Nanobody substitutions at the surface of QueD

The target was QueD, or 6-carboxytetrahydropterin synthase, an enzyme of the pathway that makes the modified tRNA nucleoside queuosine. The binder was a nanobody (VHH) of 112 residues.

Target sequence: MKDLQAISDGMFRIRIEDDFDASHMIPNHAGKCRNLHGHFYKVEVFSIGNELDDNGILRDSDFIDLKRTLSDIVSKYDHKHLNDIIGDDTTAENIAKIIFKELKDRDIKKLEKVRIWESPRNYAEYWE

Starting nanobody: EVQLVESGGGLVQAGGSLRLSCVASGITLGHDINAWYRQPPGNERDWVATIVASVEFYADSVKGRFTVSRDNAKNTLYLQMNSLEPEDTATYYCWDFNSDIWGQGTLVTVSS

Co-folded model of the target and the binder:
Amino acid sequence: MKDLQAISDGMFRIRIEDDFDASHMIPNHAGKCRNLHGHFYKVEVFSIGNELDDNGILRDSDFIDLKRTLSDIVSKYDHKHLNDIIGDDTTAENIAKIIFKELKDRDIKKLEKVRIWESPRNYAEYWE
Amino acid sequence: EVQLVESGGGLVQAGGSLRLSCVASGITLGHDINAWYRQPPGNERDWVATIVASVEFYADSVKGRFTVSRDNAKNTLYLQMNSLEPEDTATYYCWDFNSDIWGQGTLVTVSS
């Protein structure tokens, strides 16, 4: 009886967020000074599934666990100069991809996508 | 004791190939951020390549010629260097971001 109700006809999506401050340099023309830029990056992580556990929580995707894992990841980048870590390819697209892959490597189940805001109006997303 | 030990350097002719290894002990490289840097004689240390999880980044000067990889079972970071040029002559260092530990380096000399 309960097993027939564990899988929903529809989908559930959950979202958590975290943030970090980091700098990067934007490449200039040959012979020009490089410009240092600072960003407040907002990171959103989405999980999706159709099954709830006995407590009504999305199976294998708990807010607390997801937030803790994301916090551990973003803390690496906080107050850092990104070019020292990944070179000159410091785009929001690459940051979204990196964080997605780091979540996958930490065995985050039901991972749907990562969204990175590099400004209040502009974001990039990565999913697989 | 946390330690990174590079090996695989040596003398090679231009156009040749070398594979560098960096074995970690006292830490697990795992899914961490690891990088290769190089210091040409008489110059500052320059970034070469970084691996973050499964994502690889390369300096423009080595794109298409060098490949960074990691074998988690052996706790080892690799740098495959192909089509070597005299300008690639340097001491190569591996780096672990979380521990901020560097290896002692392995010398690569590329002759004309």

The site was a mostly helical surface. It combined hydrophobic side chains (Tyr77, Ile85, Ile86, Ile98) with charged ones (Lys76, Asp84, Lys97, Lys101, Glu102, Asp105, Arg106), and took in the loop residues Gly87 and Asp89. Numbering runs sequentially along each chain, so nanobody positions do not follow an antibody numbering scheme.

All structures and changes in binding described here were computed, and none was measured in the lab. A script picked the substitutions, and each variant was built on and compared with the current lead, meaning the best design up to that point. A variant that scored above the lead was one predicted to bind better.

In the starting model, the nanobody touched the site with all of its CDR loops and part of its framework. Framework Tyr37 hydrogen-bonded to the backbone of target Asp84, and framework Trp47 lay against target Ile86 and Gly87. In CDR1, His31 hydrogen-bonded to target Asp105, while Val52 in CDR2 rested on target Ile98 and Glu102.

1. The first substitution was p.Phe97Val, in CDR3, where the phenyl ring had rested against target Lys76, Lys80 and Ile85. The variant scored above the starting design and became the current lead. Valine kept only the Ile85 contact, but other nanobody residues found new partners: His31 reached target Arg106, Ala53 reached Asp105, and Asn98 reached Lys76. Meanwhile, nanobody Val55 lost target Lys97, Phe57 lost Asn94, and framework Lys63 lost its salt bridge to Asp89. Changes this widespread suggest that removing the bulky ring let the whole nanobody settle a little differently.

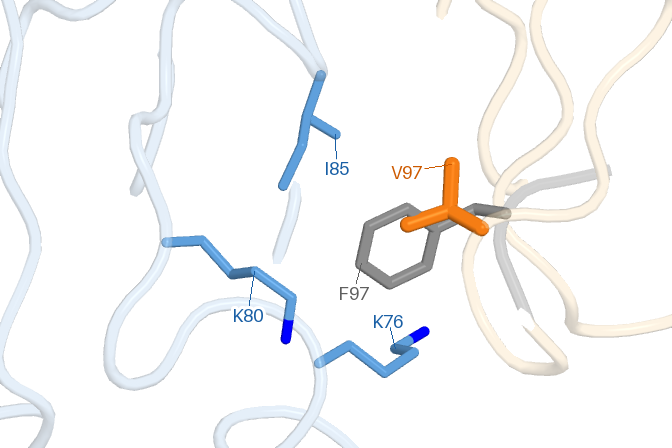
Close-up of p.Phe97Val with target Lys76, Lys80 and Ile85, showing the old side chain in gray, the new one in orange and the target's residues in blue. Throughout, dashed lines are the polar contacts of just the one model drawn; only those that persist from model to model count as bonds in the text.

2. In CDR1, p.Ile33Thr replaced a side chain that lay against target Lys76, Tyr77 and Ile85 in the current lead. It scored far below the lead and was dropped. No reliable binding pose emerged, so there were no new contacts to inspect. Threonine retains the branch at the beta carbon but is shorter and carries a hydroxyl, which probably made it a poor filler for this largely nonpolar spot.

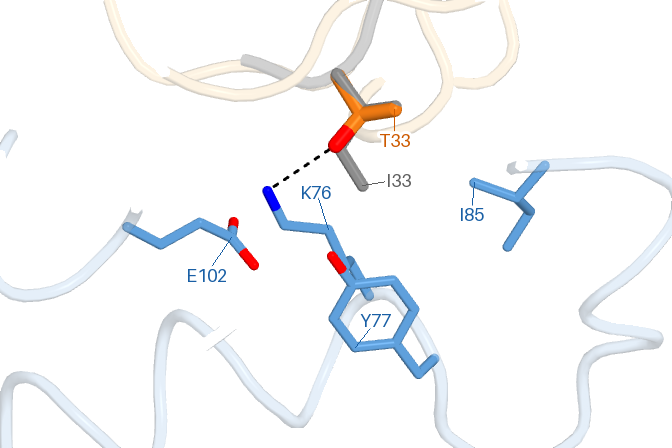
Position 33 in p.Ile33Thr, with target Lys76, Tyr77, Ile85 and Glu102.

3. Nanobody Ala53, in CDR2, touched target Lys101, Glu102 and Asp105, and p.Ala53His put an imidazole in place of its methyl group. The result fell far below the current lead. The complex could not be modelled with confidence, leaving the cause uncertain. One possibility is that a flat, rigid, polar ring found no comfortable orientation among those charged helical side chains.

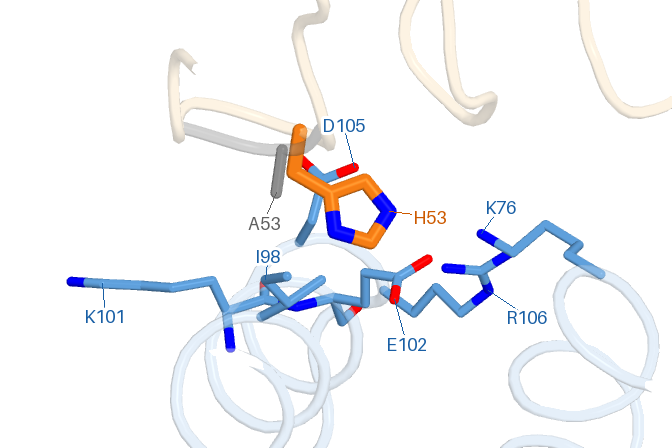
The p.Ala53His variant laid onto the earlier design's pose, with target Lys76, Ile98, Lys101, Glu102, Asp105 and Arg106.

4. With p.Thr50Val, the change fell on a CDR2 residue that both packed against target Ile85 and hydrogen-bonded to its backbone. This variant scored far below the current lead, and its placement on the target was uncertain. Valine has almost the same shape as threonine, with a methyl where the hydroxyl was, so the missing hydrogen bond is the likeliest explanation. Covering a backbone polar group without giving it a partner is generally costly.

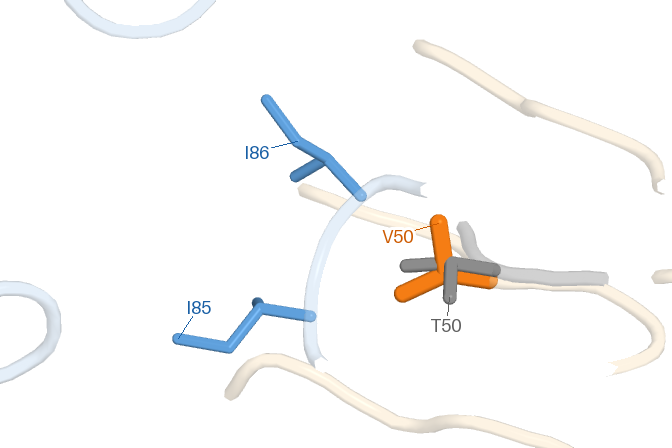
A view of p.Thr50Val beside target Ile85 and Ile86.

5. Next came p.Ser54Lys, at a CDR2 serine that only grazed target Lys101. It scored about level with the current lead, which stayed in place. The lysine just brushed target Asp105 and formed no salt bridge with it. Position 54 seemed to lie at the rim of the interface, where a long charged side chain could remain mostly in water.

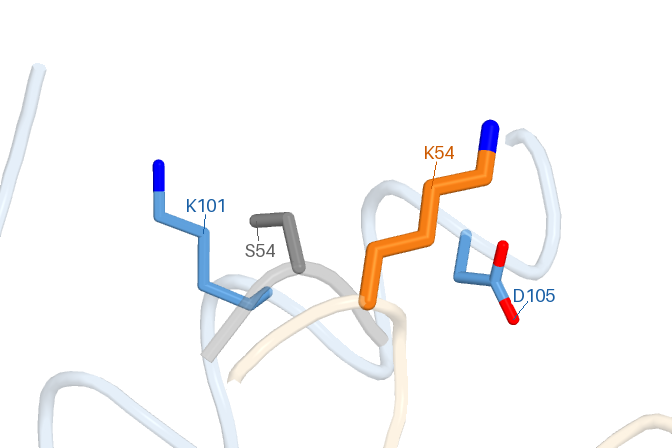
The substitution p.Ser54Lys, shown with target Lys101 and Asp105.

6. The substitution p.Phe57Tyr added a hydroxyl to a CDR2 ring that sat against target Ile86, Asp89 and Ile98. The variant scored essentially the same as the current lead and was not adopted. Tyrosine touched the same target residues and gained no hydrogen bond. The ring common to both amino acids presumably did the work, with the hydroxyl neither helping nor getting in the way.

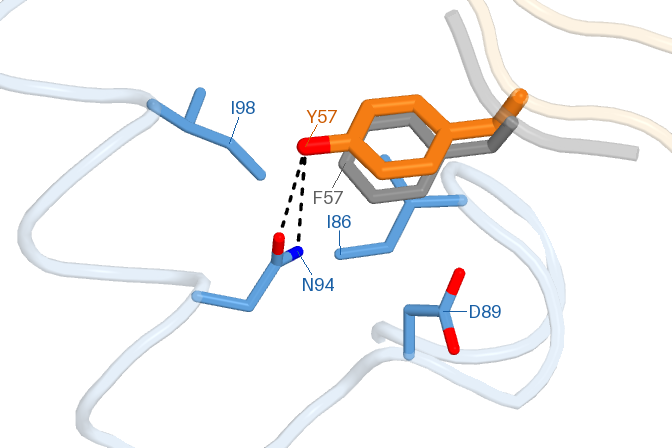
Position 57 in p.Phe57Tyr, with target Ile86, Asp89, Asn94 and Ile98.

7. In p.Ile33Glu, an acidic side chain replaced the CDR1 isoleucine that contacted target Lys76, Tyr77 and Ile85. It came in far below the current lead, with no dependable model of the complex. A nearby lysine can look like an invitation to add a carboxylate, but this position also faced an aromatic ring and an isoleucine. Any attraction to Lys76 was probably outweighed by lost hydrophobic packing and the cost of taking a charge out of water.

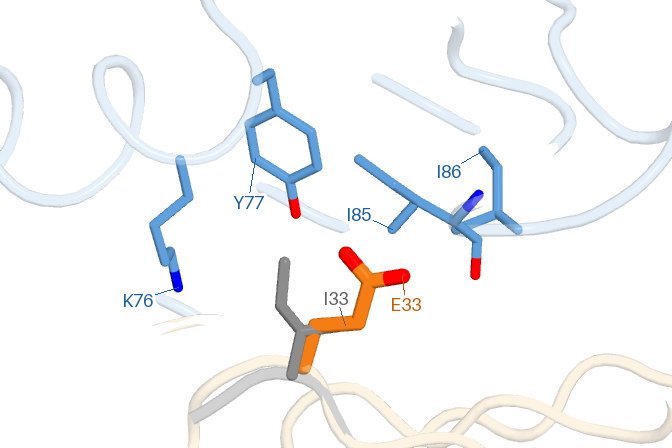
The p.Ile33Glu variant superimposed on the earlier design's pose, with target Lys76, Tyr77, Ile85 and Ile86.

8. Nanobody Thr50, with its packing and backbone hydrogen bond to target Ile85, was changed by p.Thr50Gln. The variant scored far below the current lead. It yielded no convincing bound arrangement. Glutamine can donate hydrogen bonds, but its amide sits much farther from the main chain than threonine's hydroxyl. Taken with the valine result, this suggested that the position needed a compact side chain with a polar group at just the right distance.

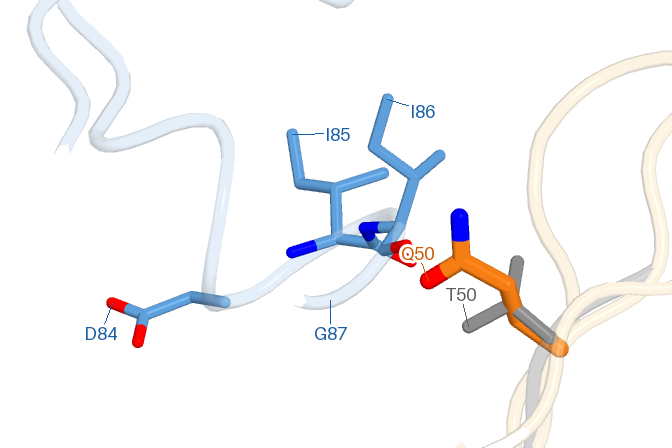
The p.Thr50Gln variant placed on the earlier design's pose, with target Asp84, Ile85, Ile86 and Gly87.

9. The variant p.Ala53Ile enlarged the CDR2 methyl group that met target Lys101, Glu102 and Asp105. It scored on a par with the current lead, so alanine stayed. Isoleucine kept the same partners while the surrounding contacts shifted. Nanobody Val55 traded target Lys101 for Lys97 and Ile98, Phe57 regained Asn94, and His31 no longer packed against Asp105 or Arg106. These gains and losses may have cancelled out. Since isoleucine fitted, size alone was unlikely to explain the histidine result.

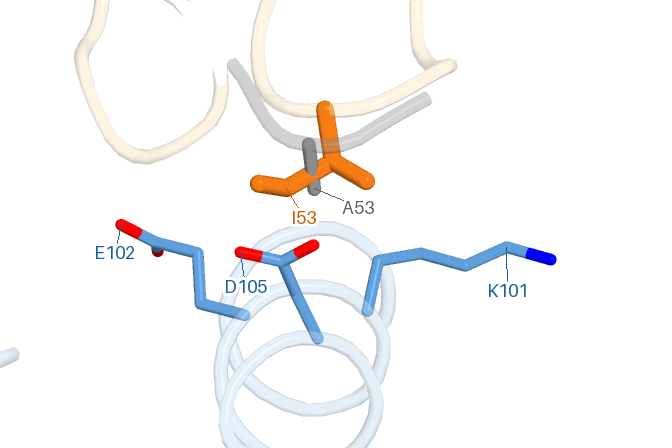
Close-up of p.Ala53Ile against target Lys101, Glu102 and Asp105.

10. Further along CDR2, p.Val55Ser replaced a valine that rested on target Lys101. This one scored below the current lead and was set aside. Serine made only a glancing contact with the lysine. Although lysine ends in a charge, its stalk is a hydrocarbon chain that nonpolar residues can lie against, and the smaller, polar serine probably gave up that packing.

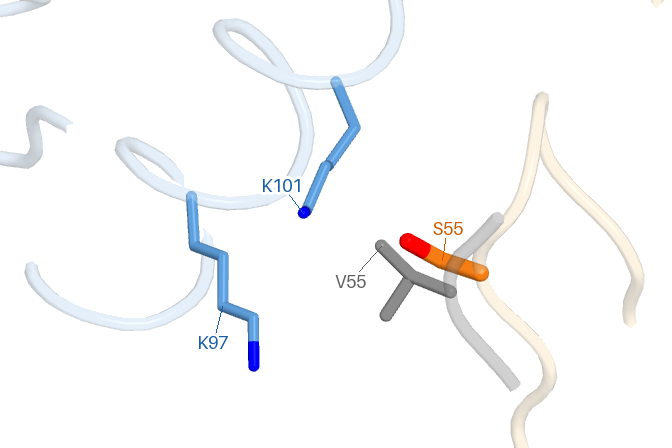
A view of p.Val55Ser with target Lys97 and Lys101.

11. The same nanobody valine, still packed on target Lys101, became aromatic in p.Val55Tyr. The variant landed far below the current lead. Its docking was too uncertain to yield contacts. A plausible reading is that the long, rigid ring could not fit beside the helix carrying target Lys97 and Lys101 without disturbing the rest of CDR2.

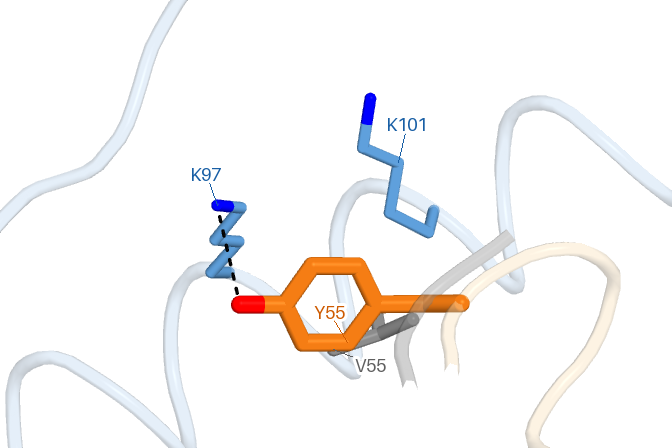
Position 55 in p.Val55Tyr, with target Lys97 and Lys101.

12. With p.Phe57Gly, the nanobody lost the entire side chain that had covered target Ile86, Asp89 and Ile98. It scored below the current lead. Glycine made no consistent contact with the target, and although nanobody Val55 now reached Ile98, that apparently did not make up for the ring. The drop was probably due to lost hydrophobic burial, perhaps compounded by a more flexible backbone.

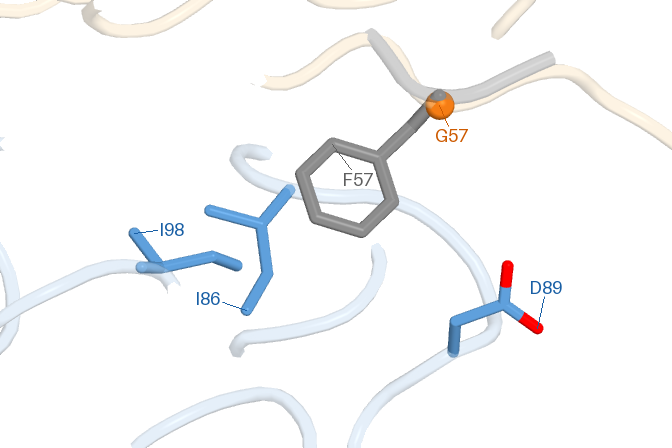
The substitution p.Phe57Gly, shown with target Ile86, Asp89 and Ile98.

13. The substitution p.Ile33Leu swapped the CDR1 residue lying on target Lys76, Tyr77 and Ile85 for its isomer. The variant scored far below the current lead, and no trustworthy pose was found. Leucine matches isoleucine in size and is similarly hydrophobic, but it branches one carbon farther out. Together with the threonine and glutamate results, this implied that nonpolar character was not enough and that isoleucine's particular shape mattered, either against the target or in supporting the loop.

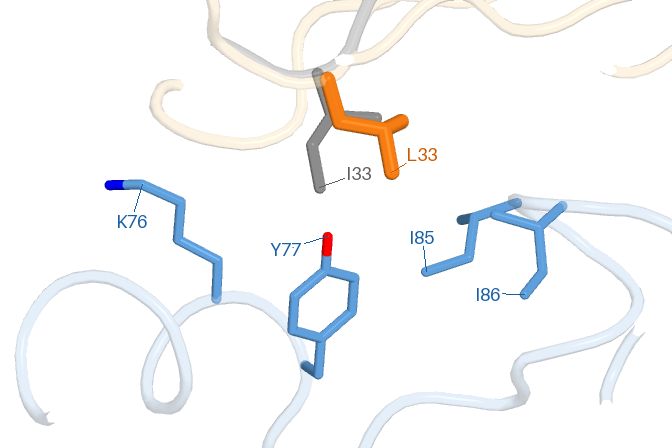
Close-up of p.Ile33Leu with target Lys76, Tyr77, Ile85 and Ile86.

14. In p.Ser54Ala, the hydroxyl was removed from the CDR2 serine that skimmed target Lys101. The variant scored neither appreciably above nor below the current lead, and serine was retained. Alanine had no persistent target contact. As with lysine at this position, the result suggested that the serine had been contributing little to predicted binding.

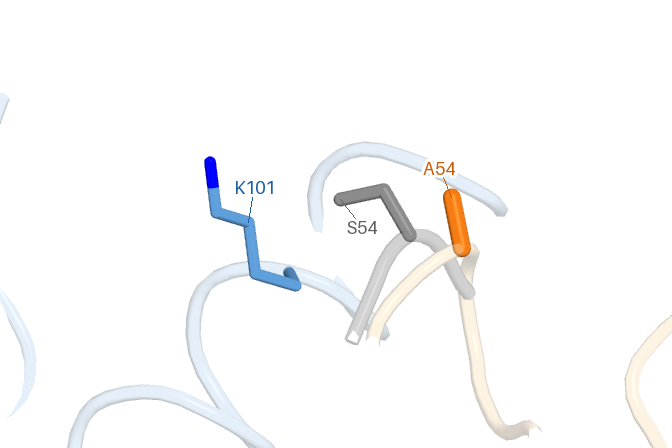
Position 54 in p.Ser54Ala, with target Lys101.

15. A larger aromatic ring came with p.Phe57Trp, where the nanobody's phenylalanine had met target Ile86, Asp89 and Ile98. It scored below the current lead and was discarded. Tryptophan kept those partners and added target Asn94, while nanobody Trp95 gained a contact with target Asp84. The contacts therefore did not explain the decline. The indole may have fitted with some strain, which would be consistent with phenylalanine and tyrosine being about the right size.

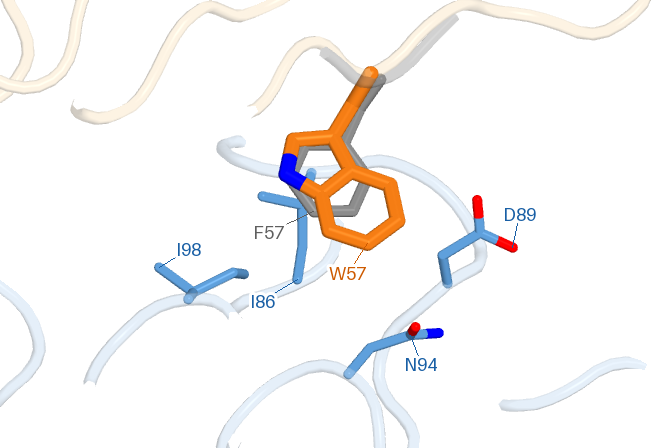
A view of p.Phe57Trp among target Ile86, Asp89, Asn94 and Ile98.

16. In CDR3, p.Asn98Asp altered an asparagine that had been touching target Lys76 since p.Phe97Val was introduced. The variant scored above the current lead and replaced it, carrying both substitutions forward. Aspartate preserved the packing and added a salt bridge to Lys76. Because asparagine and aspartate are nearly the same shape, the gain most likely came from placing a complementary charge where the geometry already suited it.

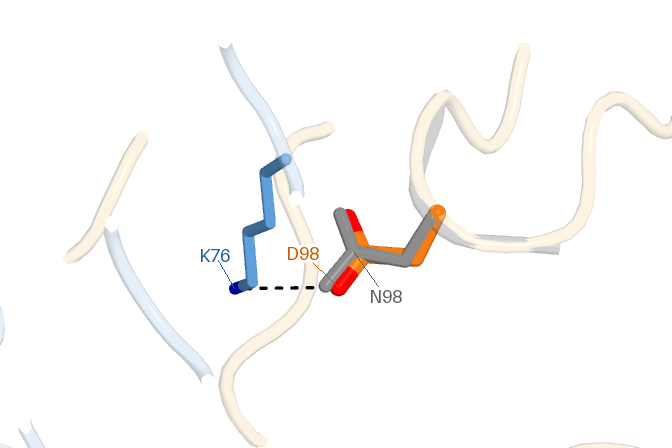
Close-up of p.Asn98Asp next to target Lys76.

17. Built on that design, p.Val55Leu lengthened the CDR2 side chain that leaned on target Lys101. It scored above the current lead and took over that role. Leucine held on to Lys101 and also packed against target Lys97 and Ile98. The extra reach probably let it cover a patch formed by the isoleucine and the lysine stalks. Serine seemed too small and polar for that patch, and tyrosine too bulky or rigid.

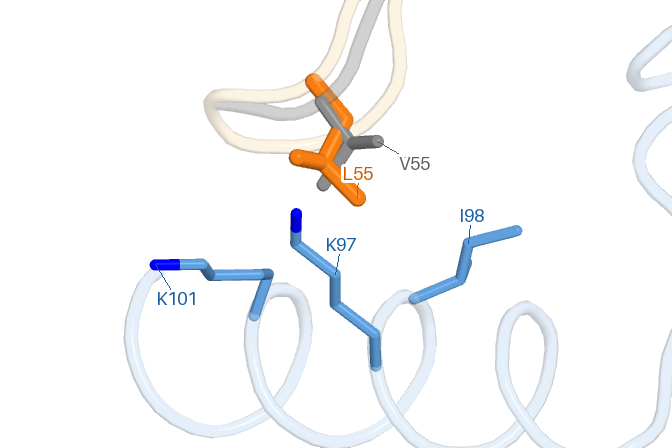
The substitution p.Val55Leu, shown with target Lys97, Ile98 and Lys101.

18. The variant p.Glu56Thr removed a negative charge from a CDR2 position that had no lasting contact with the target. It scored much the same as the current lead and was not kept. Threonine did not engage the target either. Although both of its sequence neighbors were in the interface, this side chain apparently pointed away from it.

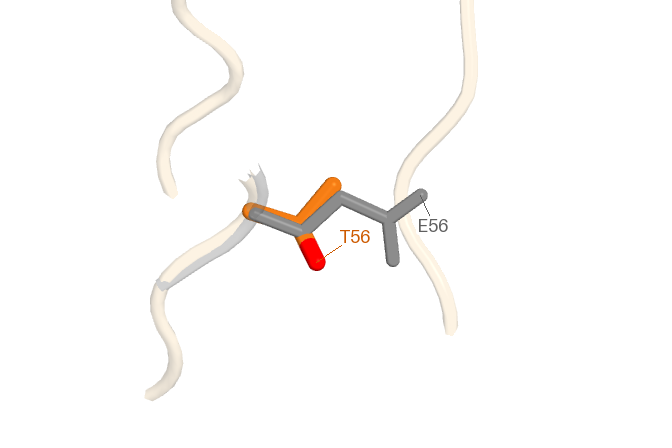
Position 56 in p.Glu56Thr, with no target residue close enough to be drawn.

19. With p.Ser54Asp, a carboxylate replaced the hydroxyl of the CDR2 serine that lightly touched target Lys101. The variant scored roughly level with the current lead, which was left unchanged. Aspartate packed against Lys101 and formed a salt bridge with it, while nanobody Ala53 lost its contact with target Glu102. That loss may have offset the gain, or an ion pair at the water-exposed rim may simply have been worth little.

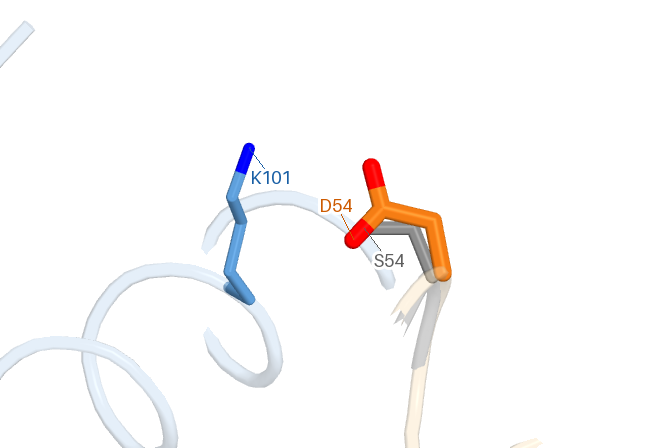
A view of p.Ser54Asp beside target Lys101.

The best design overall was the one from variant 17, p.Val55Leu/p.Phe97Val/p.Asn98Asp. It scored far above the starting nanobody, and its interface was predicted with confidence. That model retained the hydrogen bonds from nanobody Tyr37 and Thr50 to the target backbone. Nanobody His31 kept its bond to target Asp105 and also showed a backbone hydrogen bond with Lys76.

Final nanobody: EVQLVESGGGLVQAGGSLRLSCVASGITLGHDINAWYRQPPGNERDWVATIVASLEFYADSVKGRFTVSRDNAKNTLYLQMNSLEPEDTATYYCWDVDSDIWGQGTLVTVSS

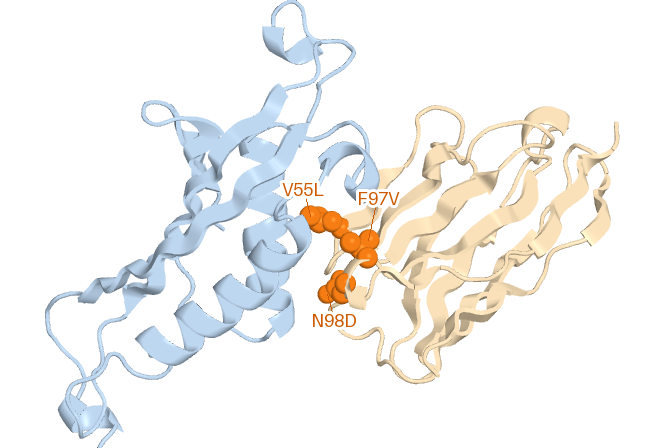
The whole final complex, with the target in pale blue, the nanobody in pale orange and the side chains that differ from the start as orange spheres.

For this face of QueD, the predictions favored a closely fitted core around target Ile85. On the nanobody, that meant isoleucine at position 33, against target Lys76, Tyr77 and Ile85, and threonine at position 50, to hydrogen-bond with the Ile85 backbone. Even conservative replacements at these positions scored far lower. Nanobody His31, Tyr37, Trp47 and Val52 also contributed contacts, but they were never varied, so their requirements remained untested.

Around that core, the predictions favored phenylalanine or tyrosine at position 57 over target Ile86 and Ile98, and leucine at position 55 against target Lys97, Ile98 and Lys101. In CDR3, they preferred a compact valine at position 97 and an aspartate at position 98 to pair with target Lys76. Position 53 accepted alanine or isoleucine, while the changes tried at 54 and 56 made little difference, even when one added a salt bridge. The predictions argued against altering positions 33 and 50, and against histidine at 53, serine or tyrosine at 55, and glycine or tryptophan at 57.